Biochemist: How does a nanobody grip a surface where small hydrophobic side chains and exposed backbone lie among charged groups? The target is a DM13 domain-containing protein from Cyanobacteriota.

Target sequence: MGAFSGTNDHTTSGNVGVAIIAGVGGDLAFQNFTTDAEGELNGYLTINGDLSKQTVDLGPLPAVEGSFNVSFPGDTDISLFDTVVVATGETGVGAARVP

Starting nanobody: QVQLVESGGGLVQPGGSLRLSCAASGSIAPLSRMGWYRQAPGKQRELVAHIGRSGSTKYADSVKGRFTISRDNAKNTVYLQMNSLKPEDTAVYYCNEESPKFDFDYGGLEYTISSWGQGTQVTVSS

Backbone model:
Amino acid sequence: MGAFSGTNDHTTSGNVGVAIIAGVGGDLAFQNFTTDAEGELNGYLTINGDLSKQTVDLGPLPAVEGSFNVSFPGDTDISLFDTVVVATGETGVGAARVP
Amino acid sequence: QVQLVESGGGLVQPGGSLRLSCAASGSIAPLSRMGWYRQAPGKQRELVAHIGRSGSTKYADSVKGRFTISRDNAKNTVYLQMNSLKPEDTAVYYCNEESPKFDFDYGGLEYTISSWGQGTQVTVSS
Repeated sequence: MGAFSGTNDHTTSGNVGVAIIAGVGGDLAFQNFTTDAEGELNGYLTINGDLSKQTVDLGPLPAVEGSFNVSFPGDTDISLFDTVVVATGETGVGAARVP
Repeated sequence: QVQLVESGGGLVQPGGSLRLSCAASGSIAPLSRMGWYRQAPGKQRELVAHIGRSGSTKYADSVKGRFTISRDNAKNTVYLQMNSLKPEDTAVYYCNEESPKFDFDYGGLEYTISSWGQGTQVTVSS
């Protein structure tokens, strides 16, 4: 699993990894996620943190704290992506490499 | 990448109004900003205004209260309503798109200009 780094604006920690369920698809598993950011958090599965390239919009995260899973579309080639970015509005909250 | 096409420039008298449009086609990044810069002869290109996908705006001090930026996300089009035009507003106006990248060393999203339009001339004759 990869560890979250925060930003200049927000303290964020926790871990994320890929959890594959054979025959069903996969989730991003967030573990012990926490942040001082308030409001709705949105996740993006990206190539090297670069939102100008191919991305998967994960939508609103189901929680701002704790452990939870976020599904990605079943037709996603997860091997193309290596970084999860979390933002509130247009402000970065944190990011993690996904092994 | 995104392609940007500006329109709506022209010649107006001082105190007049113009509305610029910038239509974007192609792939628009999540969290992208779109905006307007202008360049007068012999001067550097300067920010006029930008607007994020959420509608958040920023204006140069010289245009606050006179110019309004807006965005139609369904049409991928950004507008600049320019009121109370002055001779010093004469410039080529360029639309742009800024895209973010998370930089672990910087510690956040860094926005860089990824695309420019070709420009539309605005002339305010005294």

Structural biologist: It has to match both strands and loops. Every structure and outcome here is a prediction from modelled complexes, with nothing measured. Numbering runs sequentially along each chain, without an antibody scheme, and mutations always belong to the binder.

Biochemist: The first step is S54L/S99A/F104L/L109R. What do those residues touch?

Structural biologist: In CDR2, S54 hydrogen-bonds to target E90. In CDR3, S99 meets target S52, F104 covers target S5, T83 and A95 through R97, and L109 touches target G92. The combination is predicted to be advantageous and becomes the current lead. L54 keeps the backbone bond and lies against target G89 and E90, A99 stays on S52, L104 retains only A95 through R97, and R109 has no stable partner. Binder L31 gains target A87, binder F102 trades target G94 and A95 for L51 and G92, and binder Y106 loses its bond to target N8. Redistributed packing may help, but no single mutation can take the credit.

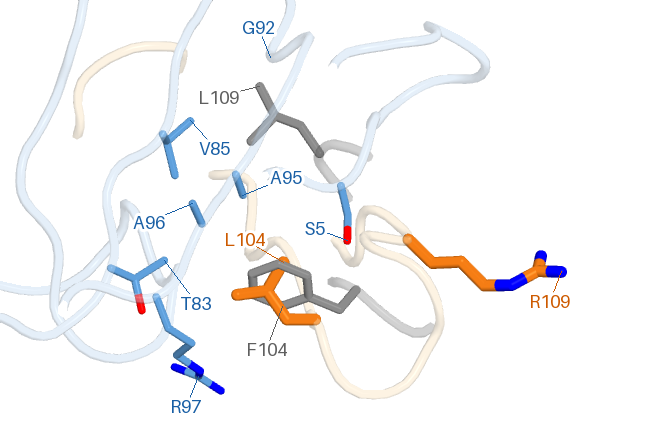
F104L and L109R near target G92, A95 and R97, with old side chains gray, new ones orange and target residues blue. Each close-up shows one of several predicted models, with close polar atoms joined by dashes; a bond that most other predictions lack is treated as absent in the text.

Biochemist: What about E110R?

Structural biologist: E110 hydrogen-bonds to target N8. Predicted affinity is much lower with arginine, and no reliable binding arrangement emerges. Replacing an acceptor with a longer, positive donor probably disrupts that bond.

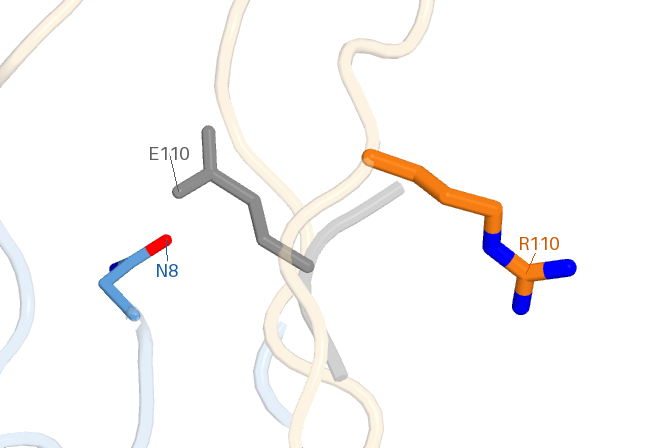
E110R beside target N8.

Biochemist: And L31F/G107Y?

Structural biologist: L31, in CDR1, nestles against target Y44, A87 and E90, while G107 grazes target S5 and G6. The pair is predicted to be severely damaging, leaving the binder's placement uncertain. Either ring could crowd its surroundings.

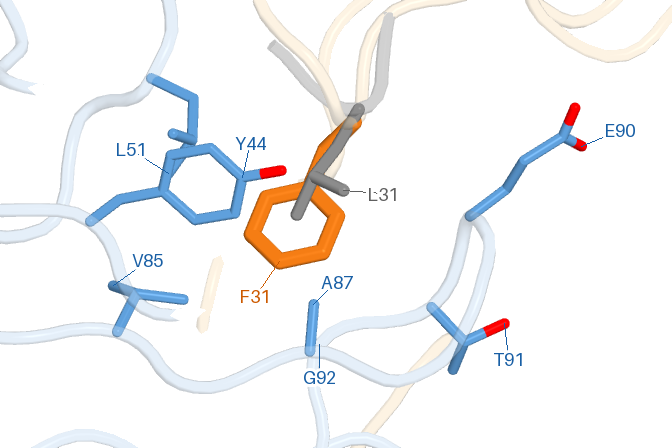
L31F overlaid on the earlier pose, near target Y44, A87 and E90.

Biochemist: How does G108Y fare?

Structural biologist: G108 only brushes target G6 and T7. The modelled interface deteriorates sharply. Tyrosine finds no lasting contact, so it may sacrifice glycine's backbone freedom for nothing in return.

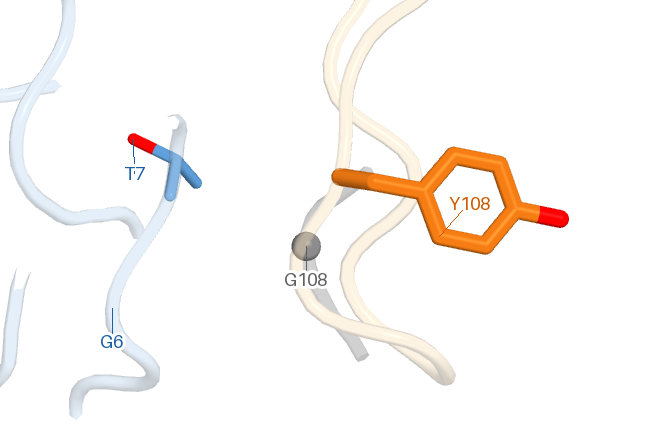
G108Y beside target G6 and T7.

Biochemist: What happens with L104H?

Structural biologist: L104 rests on the target strand at A95, A96 and R97. Predicted affinity is lower. Histidine keeps only R97, suggesting that its polar ring suits the two alanines less well than leucine does.

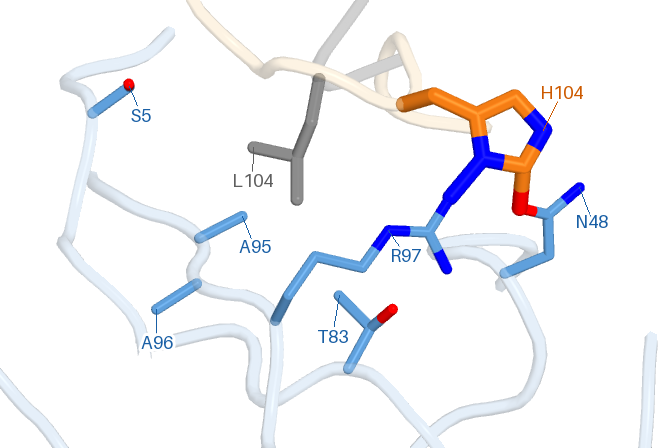
L104H near target A95, A96 and R97.

Biochemist: And L104F/I113N?

Structural biologist: L104 covers that same strand, and I113 leans on target S52. This step is predicted to be strongly damaging, and the complex has no dependable geometry. Phenylalanine fits in the starting design, which casts suspicion on losing isoleucine's packing, although I113N is not isolated.

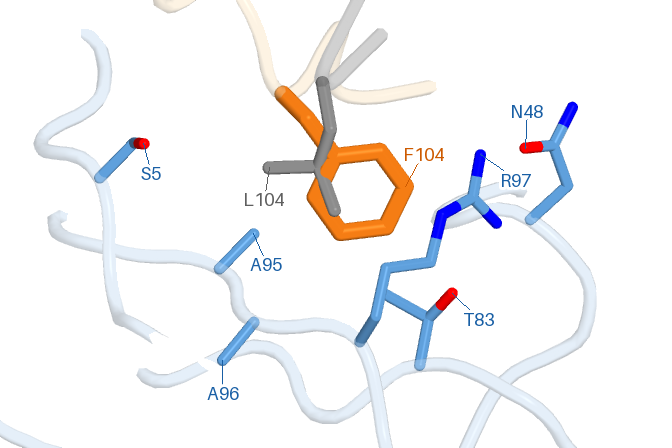
L104F near target T83, A95 and R97.

Biochemist: What does A29S/L54S/P100L/K101Y do?

Structural biologist: A29 skims target L51 and S52, and L54 contacts target G89 and E90. P100 sits against target L51, their backbones hydrogen-bonded, and K101 lies along target D50. Predicted affinity is far lower, with no trustworthy new contacts. Losing proline's rigidity or lysine's charge beside an aspartate could contribute.

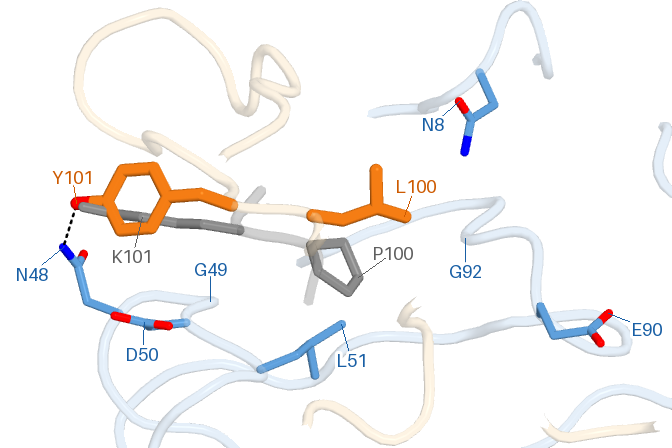
P100L and K101Y near target G49, D50 and L51.

Biochemist: How about S56T/Y106K?

Structural biologist: S56 hydrogen-bonds to target E90, whereas Y106 has no regular partner. The modelled interface improves, making this the current lead. T56 preserves the bond, and K106 also lacks persistent contact. Threonine's branching might steady its hydroxyl, but the contacts do not explain the gain.

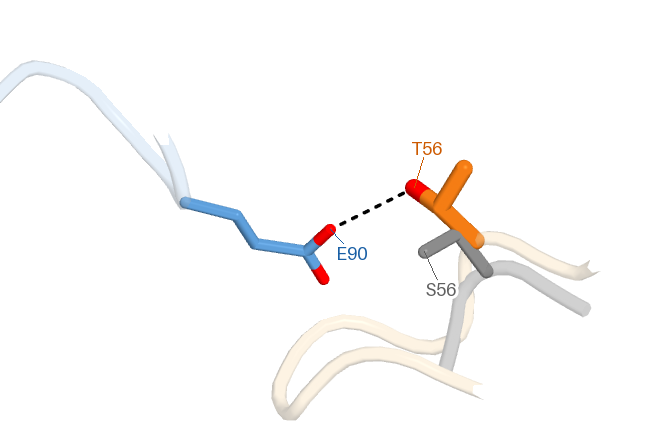
S56T beside target E90.

Biochemist: What follows from L31Y/R53E/G55S/G108A?

Structural biologist: L31 touches target Y44, A87 and E90, the backbones of R53 and G55 bond to that same glutamate, and G108 grazes target G6 and T7. Together the mutations are predicted to be highly damaging, and no clear placement results. A negative charge near target E90 may be repelled, and replacing two glycines may strain the loops.

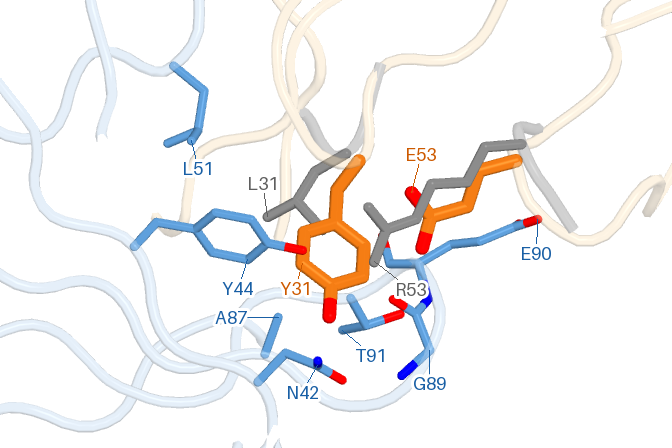
L31Y and R53E overlaid on the earlier pose, near target Y44, A87 and E90.

Biochemist: And G52I/L104Y?

Structural biologist: G52 lies just within reach of target E90, and L104 covers target A95 through R97. The modelled interface deteriorates badly, and the orientation becomes uncertain. Isoleucine might crowd CDR2, or tyrosine might fit the strand poorly.

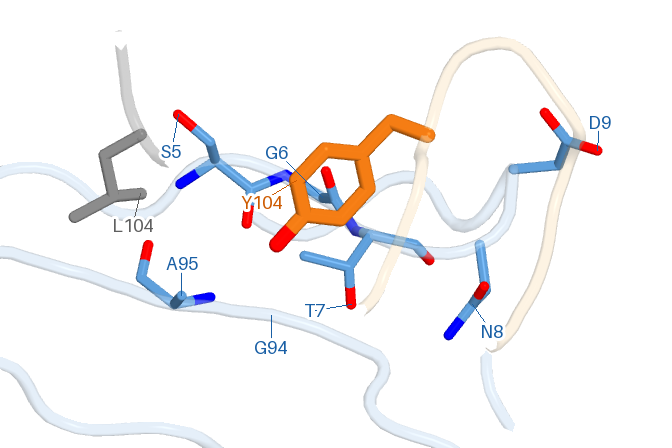
L104Y overlaid on the earlier pose, near target S5, T7 and A95.

Biochemist: What about R53Y alone?

Structural biologist: R53 bonds to target E90 through its backbone. Tyrosine is predicted to be tolerated, with essentially no change, so the current lead stays. The bond persists, plausibly because it needs no particular side chain.

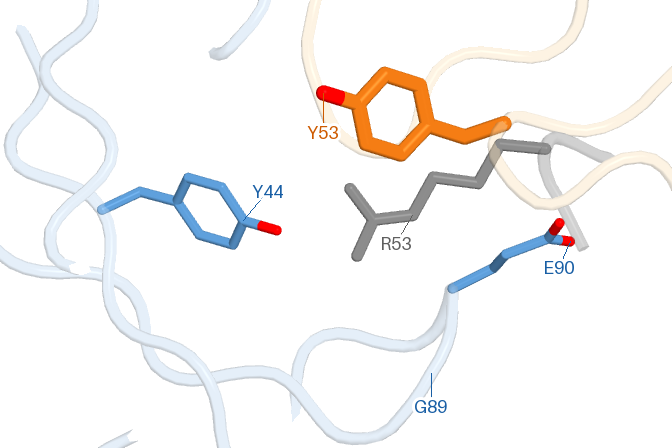
R53Y near target Y44, G89 and E90.

Biochemist: And R53Q?

Structural biologist: Again arginine starts with that backbone bond to target E90. Predicted affinity is higher, and Q53 joins the current lead. The bond is unchanged, so contacts offer no explanation. Tyrosine also removes the charge, which suggests that glutamine's smaller size or flexible, polar character matters.

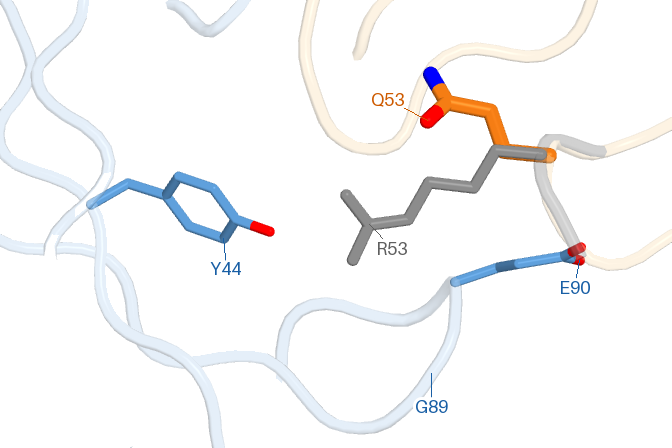
R53Q near target Y44, G89 and E90.

Biochemist: What does A29M/L54N give?

Structural biologist: A29 lightly touches target L51 and S52, while L54 packs against target G89 and E90 and makes its backbone bond. Predicted affinity is much lower, without a convincing bound arrangement. Asparagine may forfeit nonpolar packing, or methionine may need too much room.

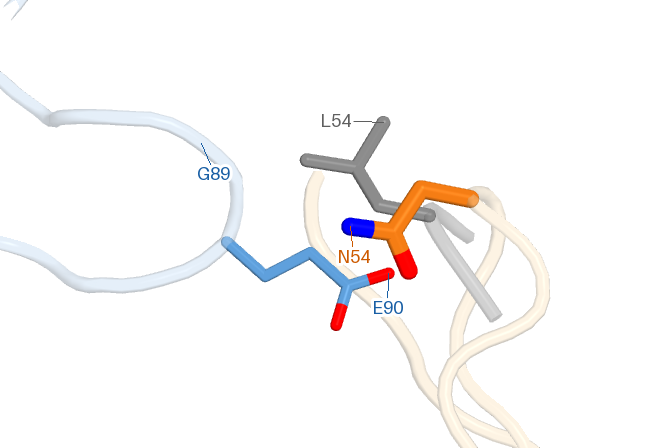
L54N beside target G89 and E90.

Biochemist: How does A29M/K101L/E110T/I113K compare?

Structural biologist: A29 borders target L51 and S52, K101 meets target D50, E110 bonds to target N8, and I113 touches target S52. The set is predicted to be very damaging, and its contacts cannot be assigned reliably. Three charge changes in CDR3 could upset both its shape and its polar pairings.

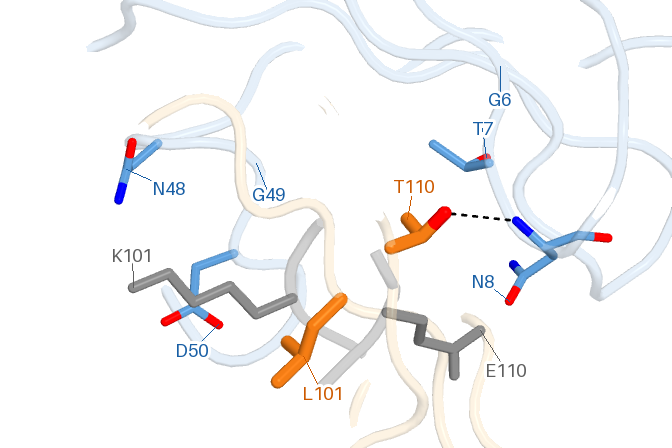
K101L and E110T near target N8 and D50.

Biochemist: And A29P/L31I?

Structural biologist: A29 has that light contact with target L51 and S52, and L31 reaches target Y44, A87 and E90. The modelled interface deteriorates greatly. P29 now packs against both its neighbours on the target, and binder D105 gains a salt bridge to target R97. However, I31 loses target A87, binder L54 loses target G89, and binder G55 and T56 lose their bonds to target E90. Reshaping CDR1 seems to dislodge CDR2, outweighing the gains.

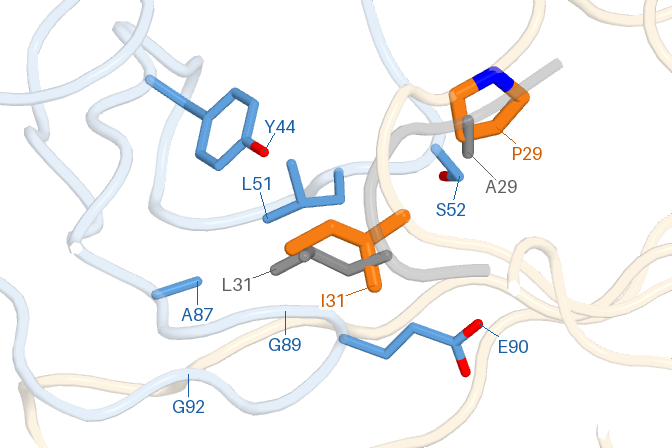
L31I and A29P near target Y44, L51, S52 and A87.

Biochemist: What about P30M/P100W/D105E/G108H?

Structural biologist: P30 sits against target Y44, L51 and T55, and P100 holds target L51. D105 just reaches target R97, as G108 does target G6 and T7. Predicted affinity is far lower, and the binder has no well-defined position. Removing two prolines and a glycine probably alters the loop shapes.

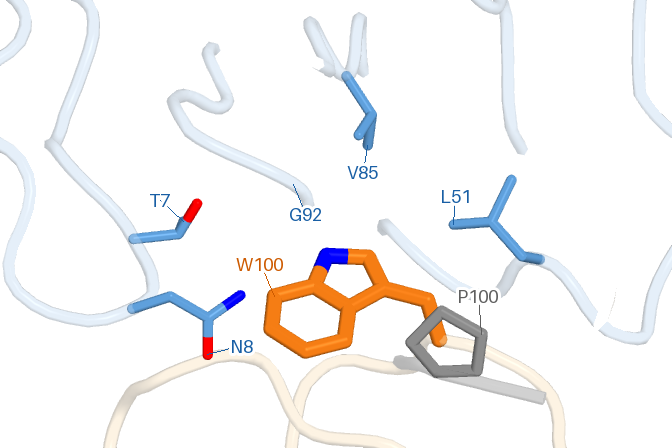
P100W overlaid on the earlier pose, near target T7, L51 and V85.

Biochemist: Which design is best overall?

Structural biologist: The one carrying R53Q/S54L/S56T/S99A/F104L/Y106K/L109R. Its predicted affinity is far higher than the starting design's, and its interface is modelled with confidence.

Final sequence: QVQLVESGGGLVQPGGSLRLSCAASGSIAPLSRMGWYRQAPGKQRELVAHIGQLGTTKYADSVKGRFTISRDNAKNTVYLQMNSLKPEDTAVYYCNEEAPKFDLDKGGREYTISSWGQGTQVTVSS

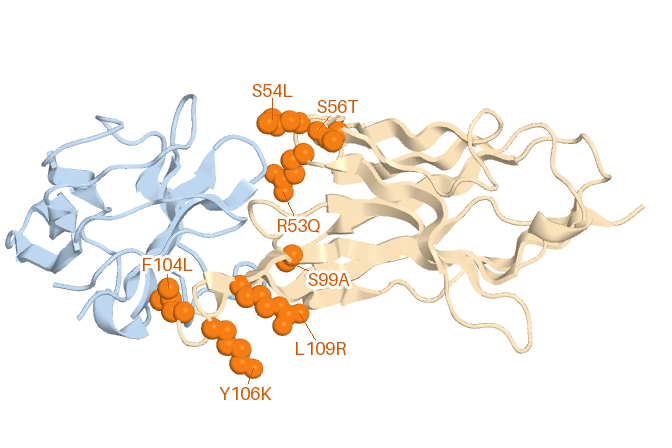
The whole final complex, with the target pale blue, the binder pale orange and side chains differing from the start as orange spheres.

Biochemist: So what does this target want from a binder?

Structural biologist: The predictions favor a CDR2 that surrounds target E90 with backbone bonds from positions 53 through 55 and a hydroxyl at 56, with glutamine at 53 and leucine at 54. In CDR1, they favor P30 and L31 against target Y44. In CDR3, P100 and F102 pair with the backbone of target L51 and G49, while F102 adds aromatic packing and L104 gives the target's alanines an aliphatic partner. Binder K101 beside target D50, an acceptor at 110 for target N8, and nonpolar A99 and I113 at target S52 complete the arrangement.

Single mutations argue against histidine at 104, tyrosine at 108 and arginine at 110. Combined steps suggest, less certainly, avoiding bulkier CDR1 residues, replacement of loop prolines and glycines, and new contacts that cost the hydrogen bonds around target E90.